The target is an (S)-ureidoglycine aminohydrolase cupin domain-containing protein from Pseudomonadota.

Target sequence, possibly a single domain: MTQIIVDHNPSEEKLKQLGVSSWSIWDCAPSKFPLNFDSATESAYVLEGEIHVTPQGGETVVIKAGDFVVFPKGLKSNWEVTKQLKKHYKHS

Starting antibody Fv, with heavy (H:) and light (L:) chains each numbered sequentially: VH: QVQLVQSGAEVKKPGASVKVSCKASGYTFTQYDMHWVRQAPGQGLEWIGKIEPGDGETHFNQKFEDRATLTVDRSTSTVYMELSSLRSEDTAVYYCAKGSPSPGGYWGQGTTVTVSS VL: DIQMTQSPSSLSASVGDRVTITCRTSGNVYPFLAWYQQKPGKAPKLLIYNAKRLADAVPSRFSGSGSGTDYTLTISSLQPEDFATYYCQHSYDNLITFGGGTKVEIK

The two are predicted to dock like this:
Amino acid sequence: MTQIIVDHNPSEEKLKQLGVSSWSIWDCAPSKFPLNFDSATESAYVLEGEIHVTPQGGETVVIKAGDFVVFPKGLKSNWEVTKQLKKHYKHS
Amino acid sequence: QVQLVQSGAEVKKPGASVKVSCKASGYTFTQYDMHWVRQAPGQGLEWIGKIEPGDGETHFNQKFEDRATLTVDRSTSTVYMELSSLRSEDTAVYYCAKGSPSPGGYWGQGTTVTVSS
Amino acid sequence: DIQMTQSPSSLSASVGDRVTITCRTSGNVYPFLAWYQQKPGKAPKLLIYNAKRLADAVPSRFSGSGSGTDYTLTISSLQPEDFATYYCQHSYDNLITFGGGTKVEIK
Repeated sequence: MTQIIVDHNPSEEKLKQLGVSSWSIWDCAPSKFPLNFDSATESAYVLEGEIHVTPQGGETVVIKAGDFVVFPKGLKSNWEVTKQLKKHYKHS
Repeated sequence: QVQLVQSGAEVKKPGASVKVSCKASGYTFTQYDMHWVRQAPGQGLEWIGKIEPGDGETHFNQKFEDRATLTVDRSTSTVYMELSSLRSEDTAVYYCAKGSPSPGGYWGQGTTVTVSS
Repeated sequence: DIQMTQSPSSLSASVGDRVTITCRTSGNVYPFLAWYQQKPGKAPKLLIYNAKRLADAVPSRFSGSGSGTDYTLTISSLQPEDFATYYCQHSYDNLITFGGGTKVEIK
């Protein structure tokens, strides 16, 4: 089973150790869409906005500005961007 | 303003390698992916791969995985694309492109690479 | 891999015509769909991103629509400067693929 992992209050040390400030940025306007992570795991740190991510067969996870999140490879999900999103991301 | 400036045209023989540079300015270089795309004469656009300039991590179109290398010099805000074992079908215009607001939000002027015997 | 089929491969139209270009995908890519314009001898230029968003400084006669597997670029009133080749592109799941292109000729 693939599980979304959310850290709602990541420490500055964790973010520095991961090098999040050097990760690429992605923006997304409010919208709804399915998103599957078939090729890679995505780690993300949300700079602005809010997303509601519902895994197939699972409960909706709310991810907001300041949250760190991992979307594991194999995850099948539905996304709702509720507020203009800006995030750092890295695929592995 | 975002600007991507590429190195000049190259003429190569089959079996050689070519290294094309792309110097970026006008944005935070390490925070956006840099993509490479080529276009053979009279043909469409073909994605080669991308580099994440912050940590140097790369992802490739499977077609190029064995022959393409992407590197970065952060001190000069420059990305390099090297293609080895050149063939005549590698004759194309090679573009670098910044990864936001879409993969290809801003493009370099292109570098013509000609492979002929 | 998600395949892209762009149609038509070419078309001719008059100034003032409404032009539509279609991009179909073998799987859902929404919203990771973009449209590019390329004039002869020049680099591509982004027109539409995230399926429907107009890029900066792009005239409002250009619009993108669609979701799921069917996407359309519309030019509401074709102008002489719109002579170009147009490409769709998806970036779904960290993979980038371009459509085959549509050449628009103006008489």

All structures and binding effects here come from computation rather than measurement.

What does L:p.Tyr92Trp, in CDR-L3, do to the starting design?

Prediction: It gives a far poorer predicted binder. L:Tyr92 rests against target Leu35 and hydrogen-bonds to the backbone of target Asn36. With tryptophan, the complex cannot be modelled confidently. The larger ring may not fit, but there are no reliable new contacts to confirm this. The starting design remains the baseline.

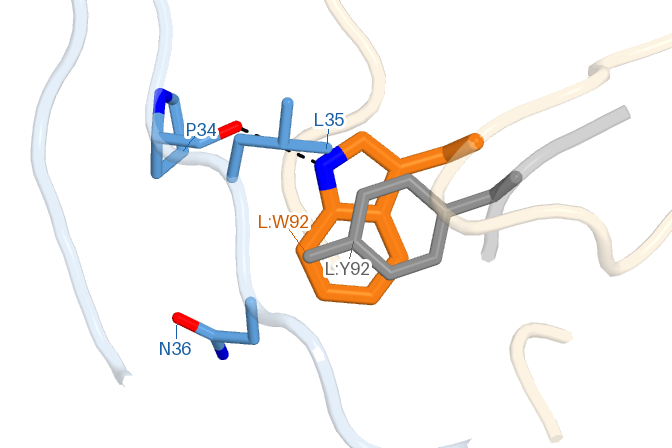
L:p.Tyr92Trp, with the old side chain gray, the new one orange, and target Pro34, Leu35 and Asn36 blue. Here and below, any dashes link polar atoms that lie close in one sampled model; the text goes by what most predictions agree on, which may be fewer bonds.

How does L:p.Tyr30Arg, in CDR-L1, compare with the baseline?

Prediction: The design is a comparable predicted binder, and the change is not kept. Arginine lies against target Phe33 as tyrosine does, a pairing that suits its long chain and flat, charged tip. Elsewhere, H:Ser100 gains a hydrogen bond to target Asp27, while L:Asp93 parts from the like-charged target Asp38 and L:Asn94 stops packing against target His91.

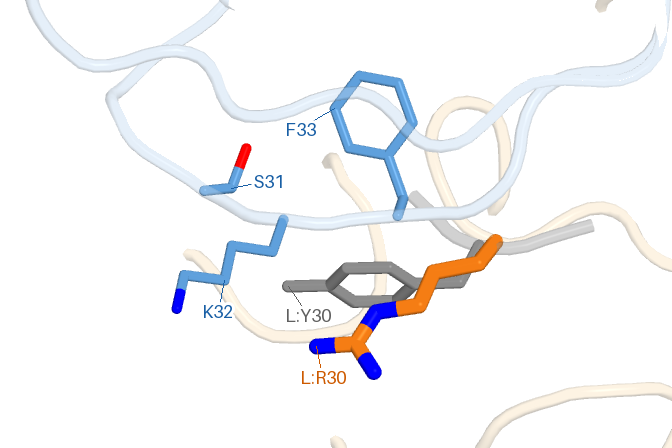
L:p.Tyr30Arg beside target Ser31, Lys32 and Phe33.

What follows from trimming a CDR-L3 side chain with L:p.Tyr92Ala?

Prediction: The result is a poorer predicted binder, so the baseline stands. Again, no dependable model of the complex emerges. A methyl group probably cannot reproduce tyrosine's contacts with target Leu35 and Asn36. Since larger and smaller replacements both lose ground, tyrosine's particular shape or its hydroxyl may matter.

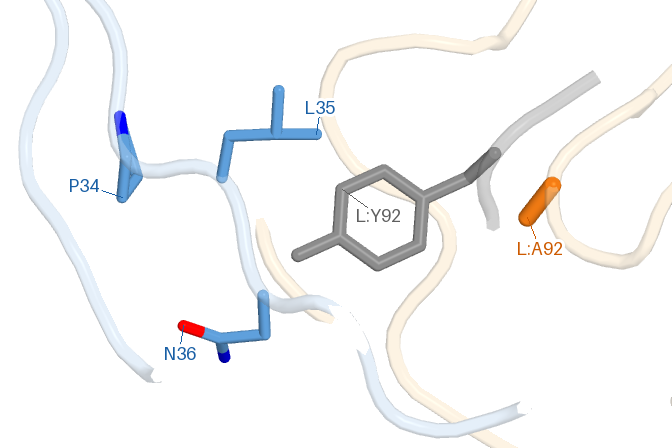
L:p.Tyr92Ala with target Pro34, Leu35 and Asn36.

In CDR-H2, H:p.Glu57Tyr exchanges an acid for an aromatic ring. What is the effect?

Prediction: This design is a far better predicted binder and becomes the baseline. H:Glu57 forms a salt bridge with target Lys90, whereas tyrosine lies against His91 and Ser92 at the end of the target chain. H:Glu52 also leaves its salt bridge with target Lys90 and hydrogen-bonds to the target's His91 backbone. H:Thr30 now touches target Ser22 and bonds to its backbone.

The broad ring probably offers this surface more than another negative charge does in an already acidic loop. The gain comes even though L:Tyr30 loses contact with target Phe33 and L:Asp93 loses its bond to the backbone of target Ser39.

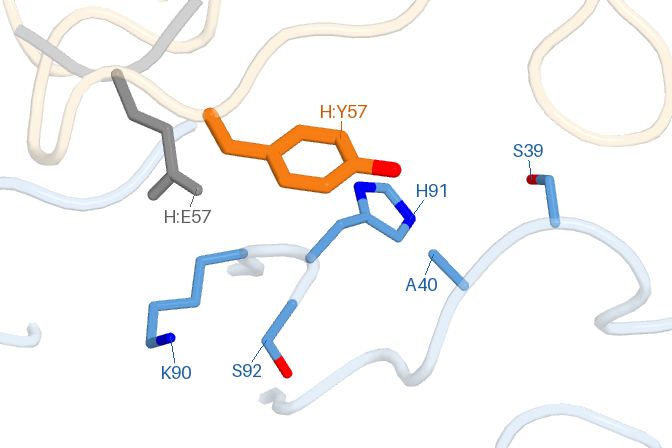
H:p.Glu57Tyr among target Ser39, Ala40, Lys90, His91 and Ser92.

With H:Tyr57 in place, how does H:p.Asp33Gln in CDR-H1 fare?

Prediction: It yields a far poorer predicted binder and is dropped. H:Asp33 hydrogen-bonds to target Ser24 and Tyr89, but glutamine keeps only the link to Tyr89. H:Glu52 also loses its packing and backbone bond at target His91. A short carboxylate seems to suit these hydroxyl-bearing residues better than a longer, neutral amide.

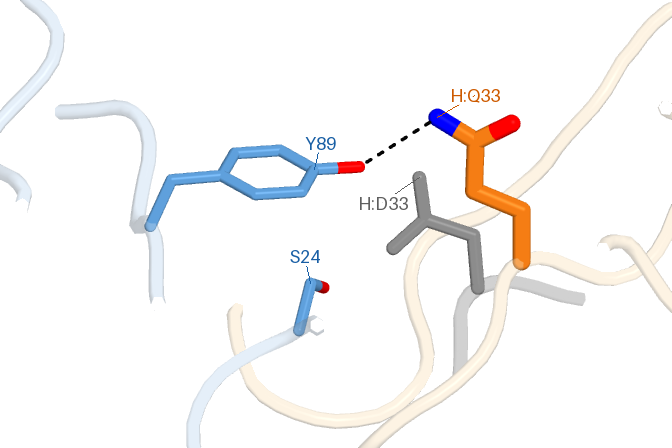
H:p.Asp33Gln facing target Ser24 and Tyr89.

What happens when H:p.Glu52Ala removes an acid from CDR-H2?

Prediction: A far poorer predicted binder results, and glutamate stays. H:Glu52 packs against target His91 and hydrogen-bonds to it, backbone included, while alanine only grazes target Ser24. H:Tyr57 also loses contact with target Ser92, suggesting that the glutamate helps hold the loop against the target's terminal strand.

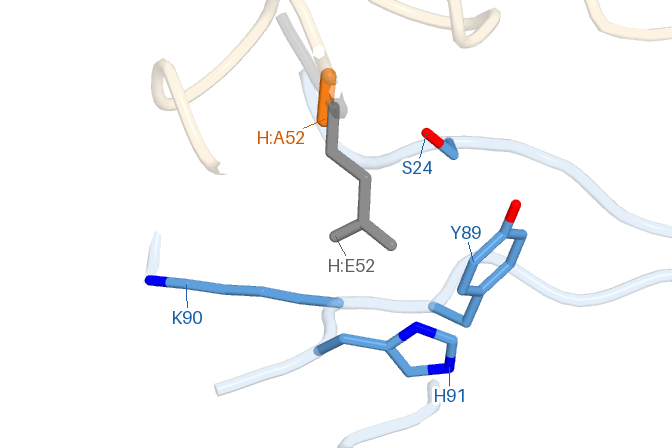
H:p.Glu52Ala with target Ser24, Tyr89, Lys90 and His91.

H:p.Gly54Gln adds a side chain to CDR-H2. How does this design compare?

Prediction: It is a similar predicted binder, leaving the baseline unchanged. Glycine scarcely reaches target Ser22, whereas glutamine settles against it, and H:Tyr57 picks up target Ala40. The added contact brings no clear benefit, perhaps because holding a flexible side chain still has its own cost.

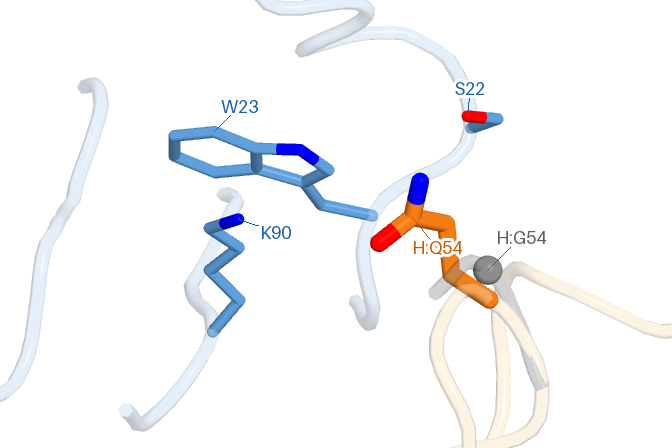
H:p.Gly54Gln near target Ser22, Trp23 and Lys90.

What comes of H:p.Tyr57Ser, which keeps a hydroxyl without the ring?

Prediction: The design is a far poorer predicted binder, so tyrosine is retained. Serine hydrogen-bonds to target Lys90 instead of covering target His91 and Ser92, and H:Glu52 loses packing and a hydrogen bond at that histidine. New bonds from L:Asp93 to target Ser39 do not compensate. Tyrosine's value therefore seems to depend on its ring.

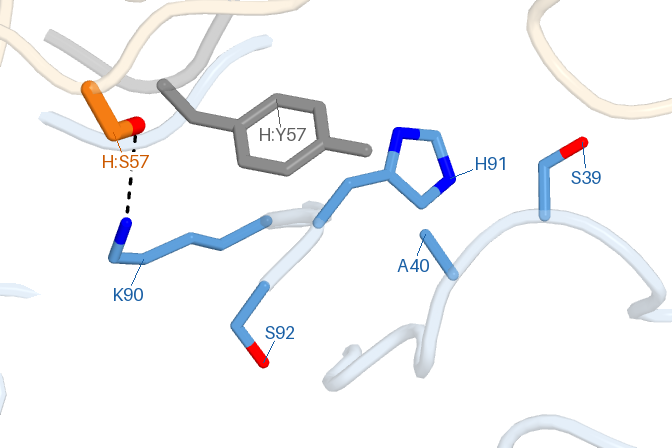
H:p.Tyr57Ser among target Ser39, Ala40, Lys90, His91 and Ser92.

How does the hydrophobic change H:p.Asp33Met affect the baseline?

Prediction: It produces a far poorer predicted binder and is set aside. Methionine merely brushes target Tyr89, without aspartate's hydrogen bonds to that residue and target Ser24. H:Glu52 engages the tyrosine instead but gives up packing and its backbone bond at target His91. The site appears to need a polar partner.

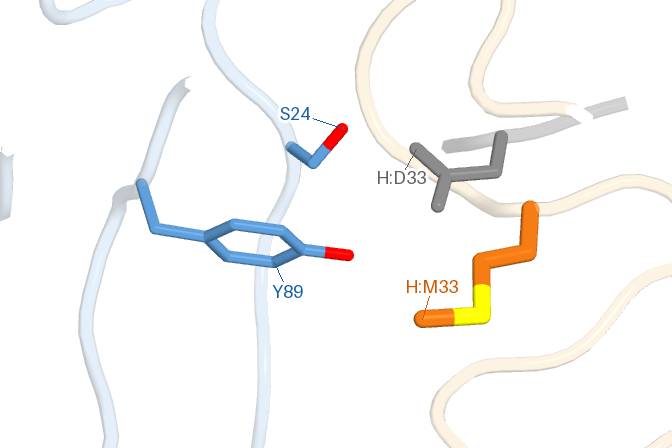
H:p.Asp33Met facing target Ser24 and Tyr89.

In CDR-L1, what is the effect of L:p.Pro31Ile?

Prediction: This is a better predicted binder, and the change joins H:Tyr57 in the baseline. Proline sits against target Phe33, while isoleucine contacts target Ala29 and Ser31. The heavy chain gains packing too: H:Gln31 with target His88, H:Tyr32 with target Ile25, and H:Tyr57 with target Ala40. The branched side chain, or release from proline's backbone constraint, may let the whole Fv sit more snugly.

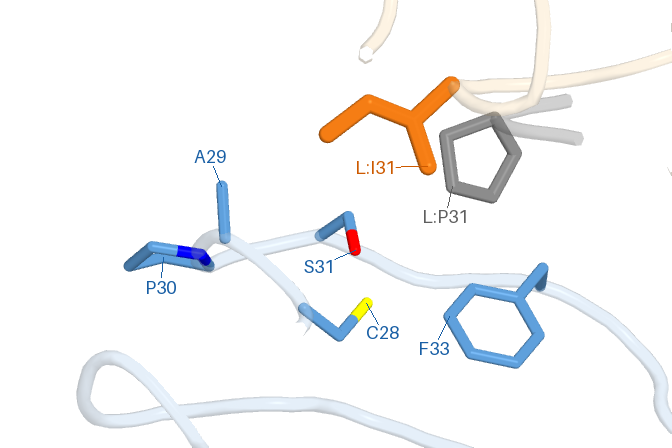
L:p.Pro31Ile with target Cys28, Ala29, Pro30, Ser31 and Phe33.

On this baseline, what does H:p.Tyr57Asp do?

Prediction: It makes a far poorer predicted binder and is not adopted. Packing against target Ala40, His91 and Ser92 gives way to a salt bridge with target Lys90, which H:Glu52 also pairs with. The Fv shifts, and H:Thr30 and H:Gln31 lose their bonds to the target backbone at Ser22 and Ser21. Glutamate, serine and aspartate at this position all engage the lysine and all trail tyrosine, so the ring's packing appears more valuable.

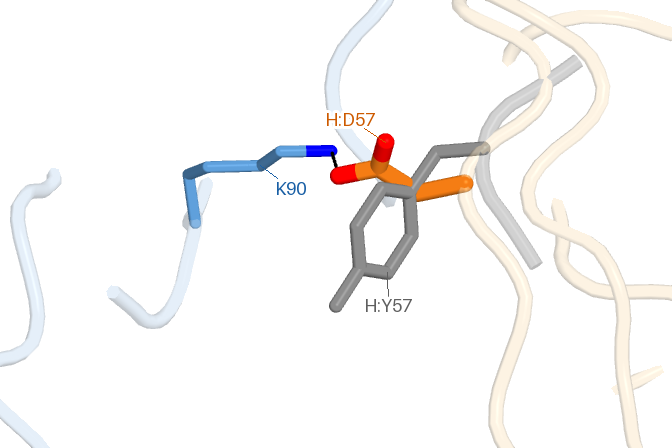
H:p.Tyr57Asp near target Lys90, with the old binder superimposed on the new pose.

L:p.Tyr30His swaps one ring for another in CDR-L1. What is the outcome?

Prediction: The design is about as good a predicted binder as the baseline, which is kept. L:Tyr30 now touches target Phe33 and Pro34, and histidine retains only Phe33. Tyrosine, arginine and histidine each reach that target ring, which may explain the position's tolerance.

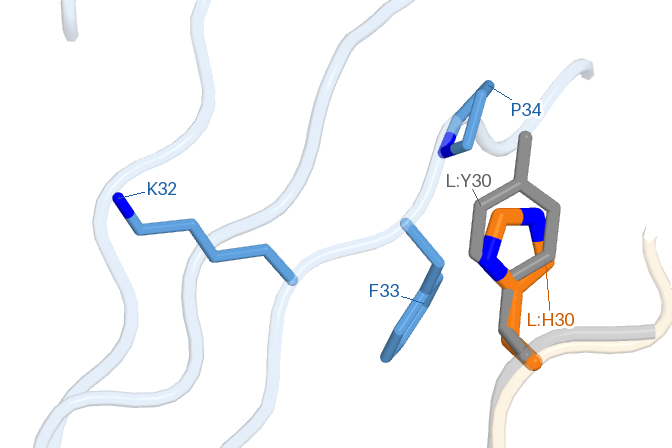
L:p.Tyr30His beside target Lys32, Phe33 and Pro34.

How does L:p.Phe32Ile, in the same loop, turn out?

Prediction: It is a poorer predicted binder, so phenylalanine remains. L:Phe32 nestles against target Trp26, Cys28 and Phe33, whereas isoleucine finds no lasting contact. H:Tyr32 also loses target Ile25. Although hydrophobic, isoleucine probably lacks the reach and flat face suited to this aromatic patch.

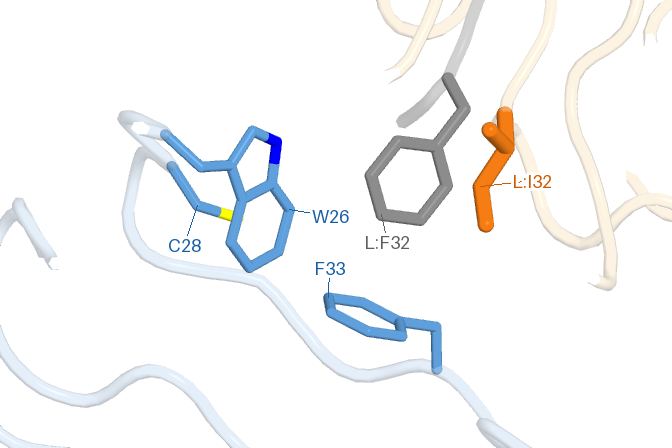
L:p.Phe32Ile with target Trp26, Cys28 and Phe33.

What if H:p.Glu52Asn places an amide in CDR-H2?

Prediction: The change gives a far poorer predicted binder and is discarded. Glutamate's hold on target His91 is replaced by glancing contact with target Ser22, Trp23 and Ser24. H:Asp33 loses its bond to target Tyr89, and H:Tyr57 comes away from target Ala40 and His91. Asparagine can hydrogen-bond, but apparently lacks the length or charge to sustain this network.

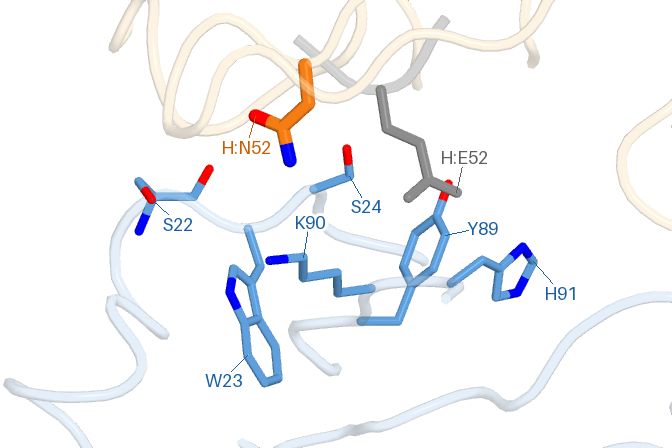
H:p.Glu52Asn with target Ser22, Trp23, Ser24, Tyr89, Lys90 and His91.

H:p.Asp33Gly removes a CDR-H1 side chain altogether. What follows?

Prediction: This design is a poorer predicted binder, and the baseline holds. Glycine makes no consistent contact, so aspartate's bonds to target Ser24 and Tyr89 vanish. H:Glu52 takes over those partners but loses its packing and backbone bond at target His91. It seems unable to serve both sites fully.

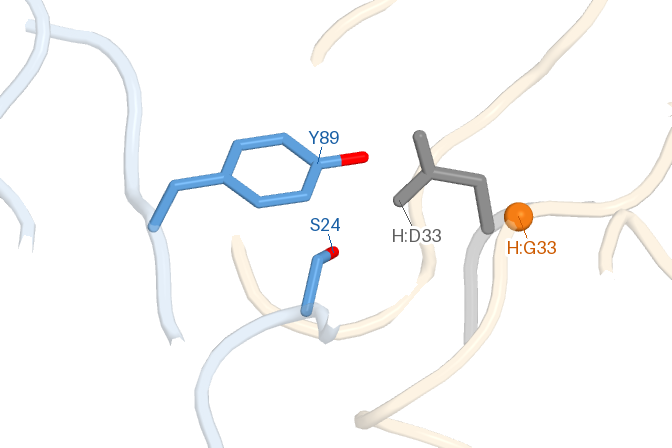
H:p.Asp33Gly facing target Ser24 and Tyr89.

What is the effect of H:p.Asp55Ser, which neutralizes a CDR-H2 position?

Prediction: The result is a roughly equivalent predicted binder, and the change is not carried forward. Aspartate forms a salt bridge with target Lys90, while serine simply rests against it. The charge pair appears to add little, perhaps because its attraction is offset by the cost of shedding water.

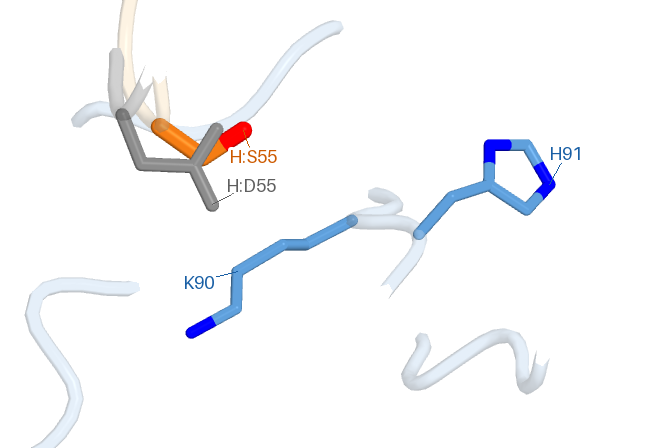
H:p.Asp55Ser beside target Lys90 and His91.

How does H:p.Glu52Ala fare now that the baseline includes L:Ile31?

Prediction: It gives a poorer predicted binder and is again rejected. Alanine gives up the contacts with target His91 and only skims target Ser24. H:Asp55 loses its salt bridge to target Lys90, and H:Tyr57 loses target Ala40. The penalty is smaller than before, a difference the contacts do not explain.

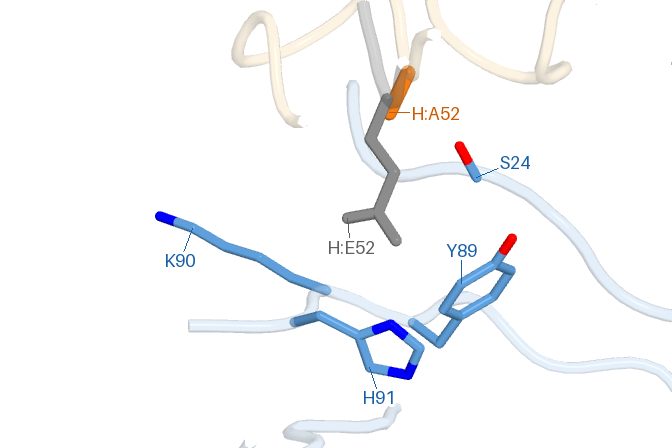
H:p.Glu52Ala near target Ser24, Tyr89, Lys90 and His91.

What does L:p.Phe32Leu do in CDR-L1?

Prediction: The design is a far poorer predicted binder, so the baseline is unchanged. Leucine keeps no steady hold on target Trp26, Cys28 or Phe33, supporting the inference that this patch favors an aromatic ring. Why leucine costs more than isoleucine is not evident from the contacts.

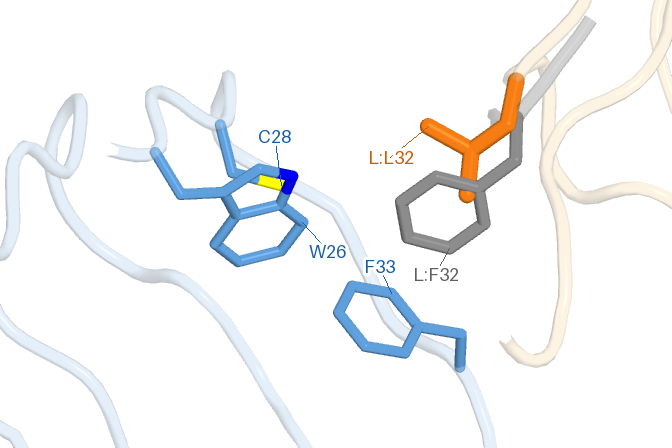
L:p.Phe32Leu with target Trp26, Cys28 and Phe33.

The best design overall carries H:p.Glu57Tyr and L:p.Pro31Ile. It is a far better predicted binder than the start, and its interface is modelled with confidence.

Final sequence: VH: QVQLVQSGAEVKKPGASVKVSCKASGYTFTQYDMHWVRQAPGQGLEWIGKIEPGDGYTHFNQKFEDRATLTVDRSTSTVYMELSSLRSEDTAVYYCAKGSPSPGGYWGQGTTVTVSS VL: DIQMTQSPSSLSASVGDRVTITCRTSGNVYIFLAWYQQKPGKAPKLLIYNAKRLADAVPSRFSGSGSGTDYTLTISSLQPEDFATYYCQHSYDNLITFGGGTKVEIK

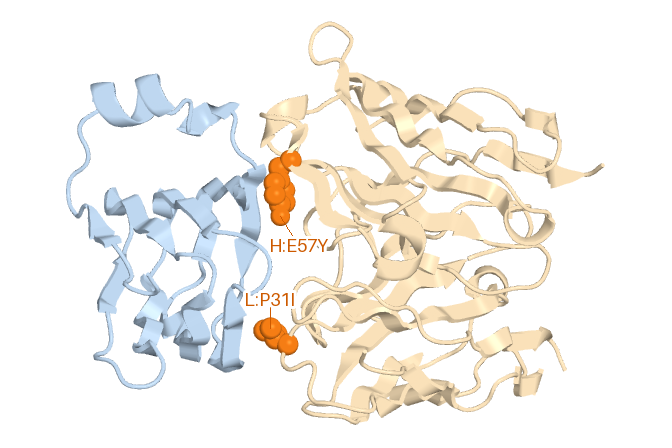
The whole final complex, with the target pale blue, the binder pale orange, and side chains that differ from the start as orange spheres.

What does this target want from a binder? On the heavy chain, the predictions favor a ring at H:Tyr57 to cover target Ala40, His91 and Ser92, a long acid at H:Glu52 to engage target His91, and a short acid at H:Asp33 to link target Ser24 and Tyr89. On the light chain, they favor aromatic L:Phe32 against target Trp26, Cys28 and Phe33, and branched L:Ile31 beside target Ala29 and Ser31. They also favor keeping L:Tyr92, which in the final model bonds to the backbone of target Pro34.

L:Tyr30, H:Gly54 and H:Asp55 tolerate the replacements tried, without predicted gain. The predictions argue against shortening H:Glu52, replacing H:Asp33 or L:Tyr92, making L:Phe32 aliphatic, or trading the packing of H:Tyr57 for a polar bond to target Lys90.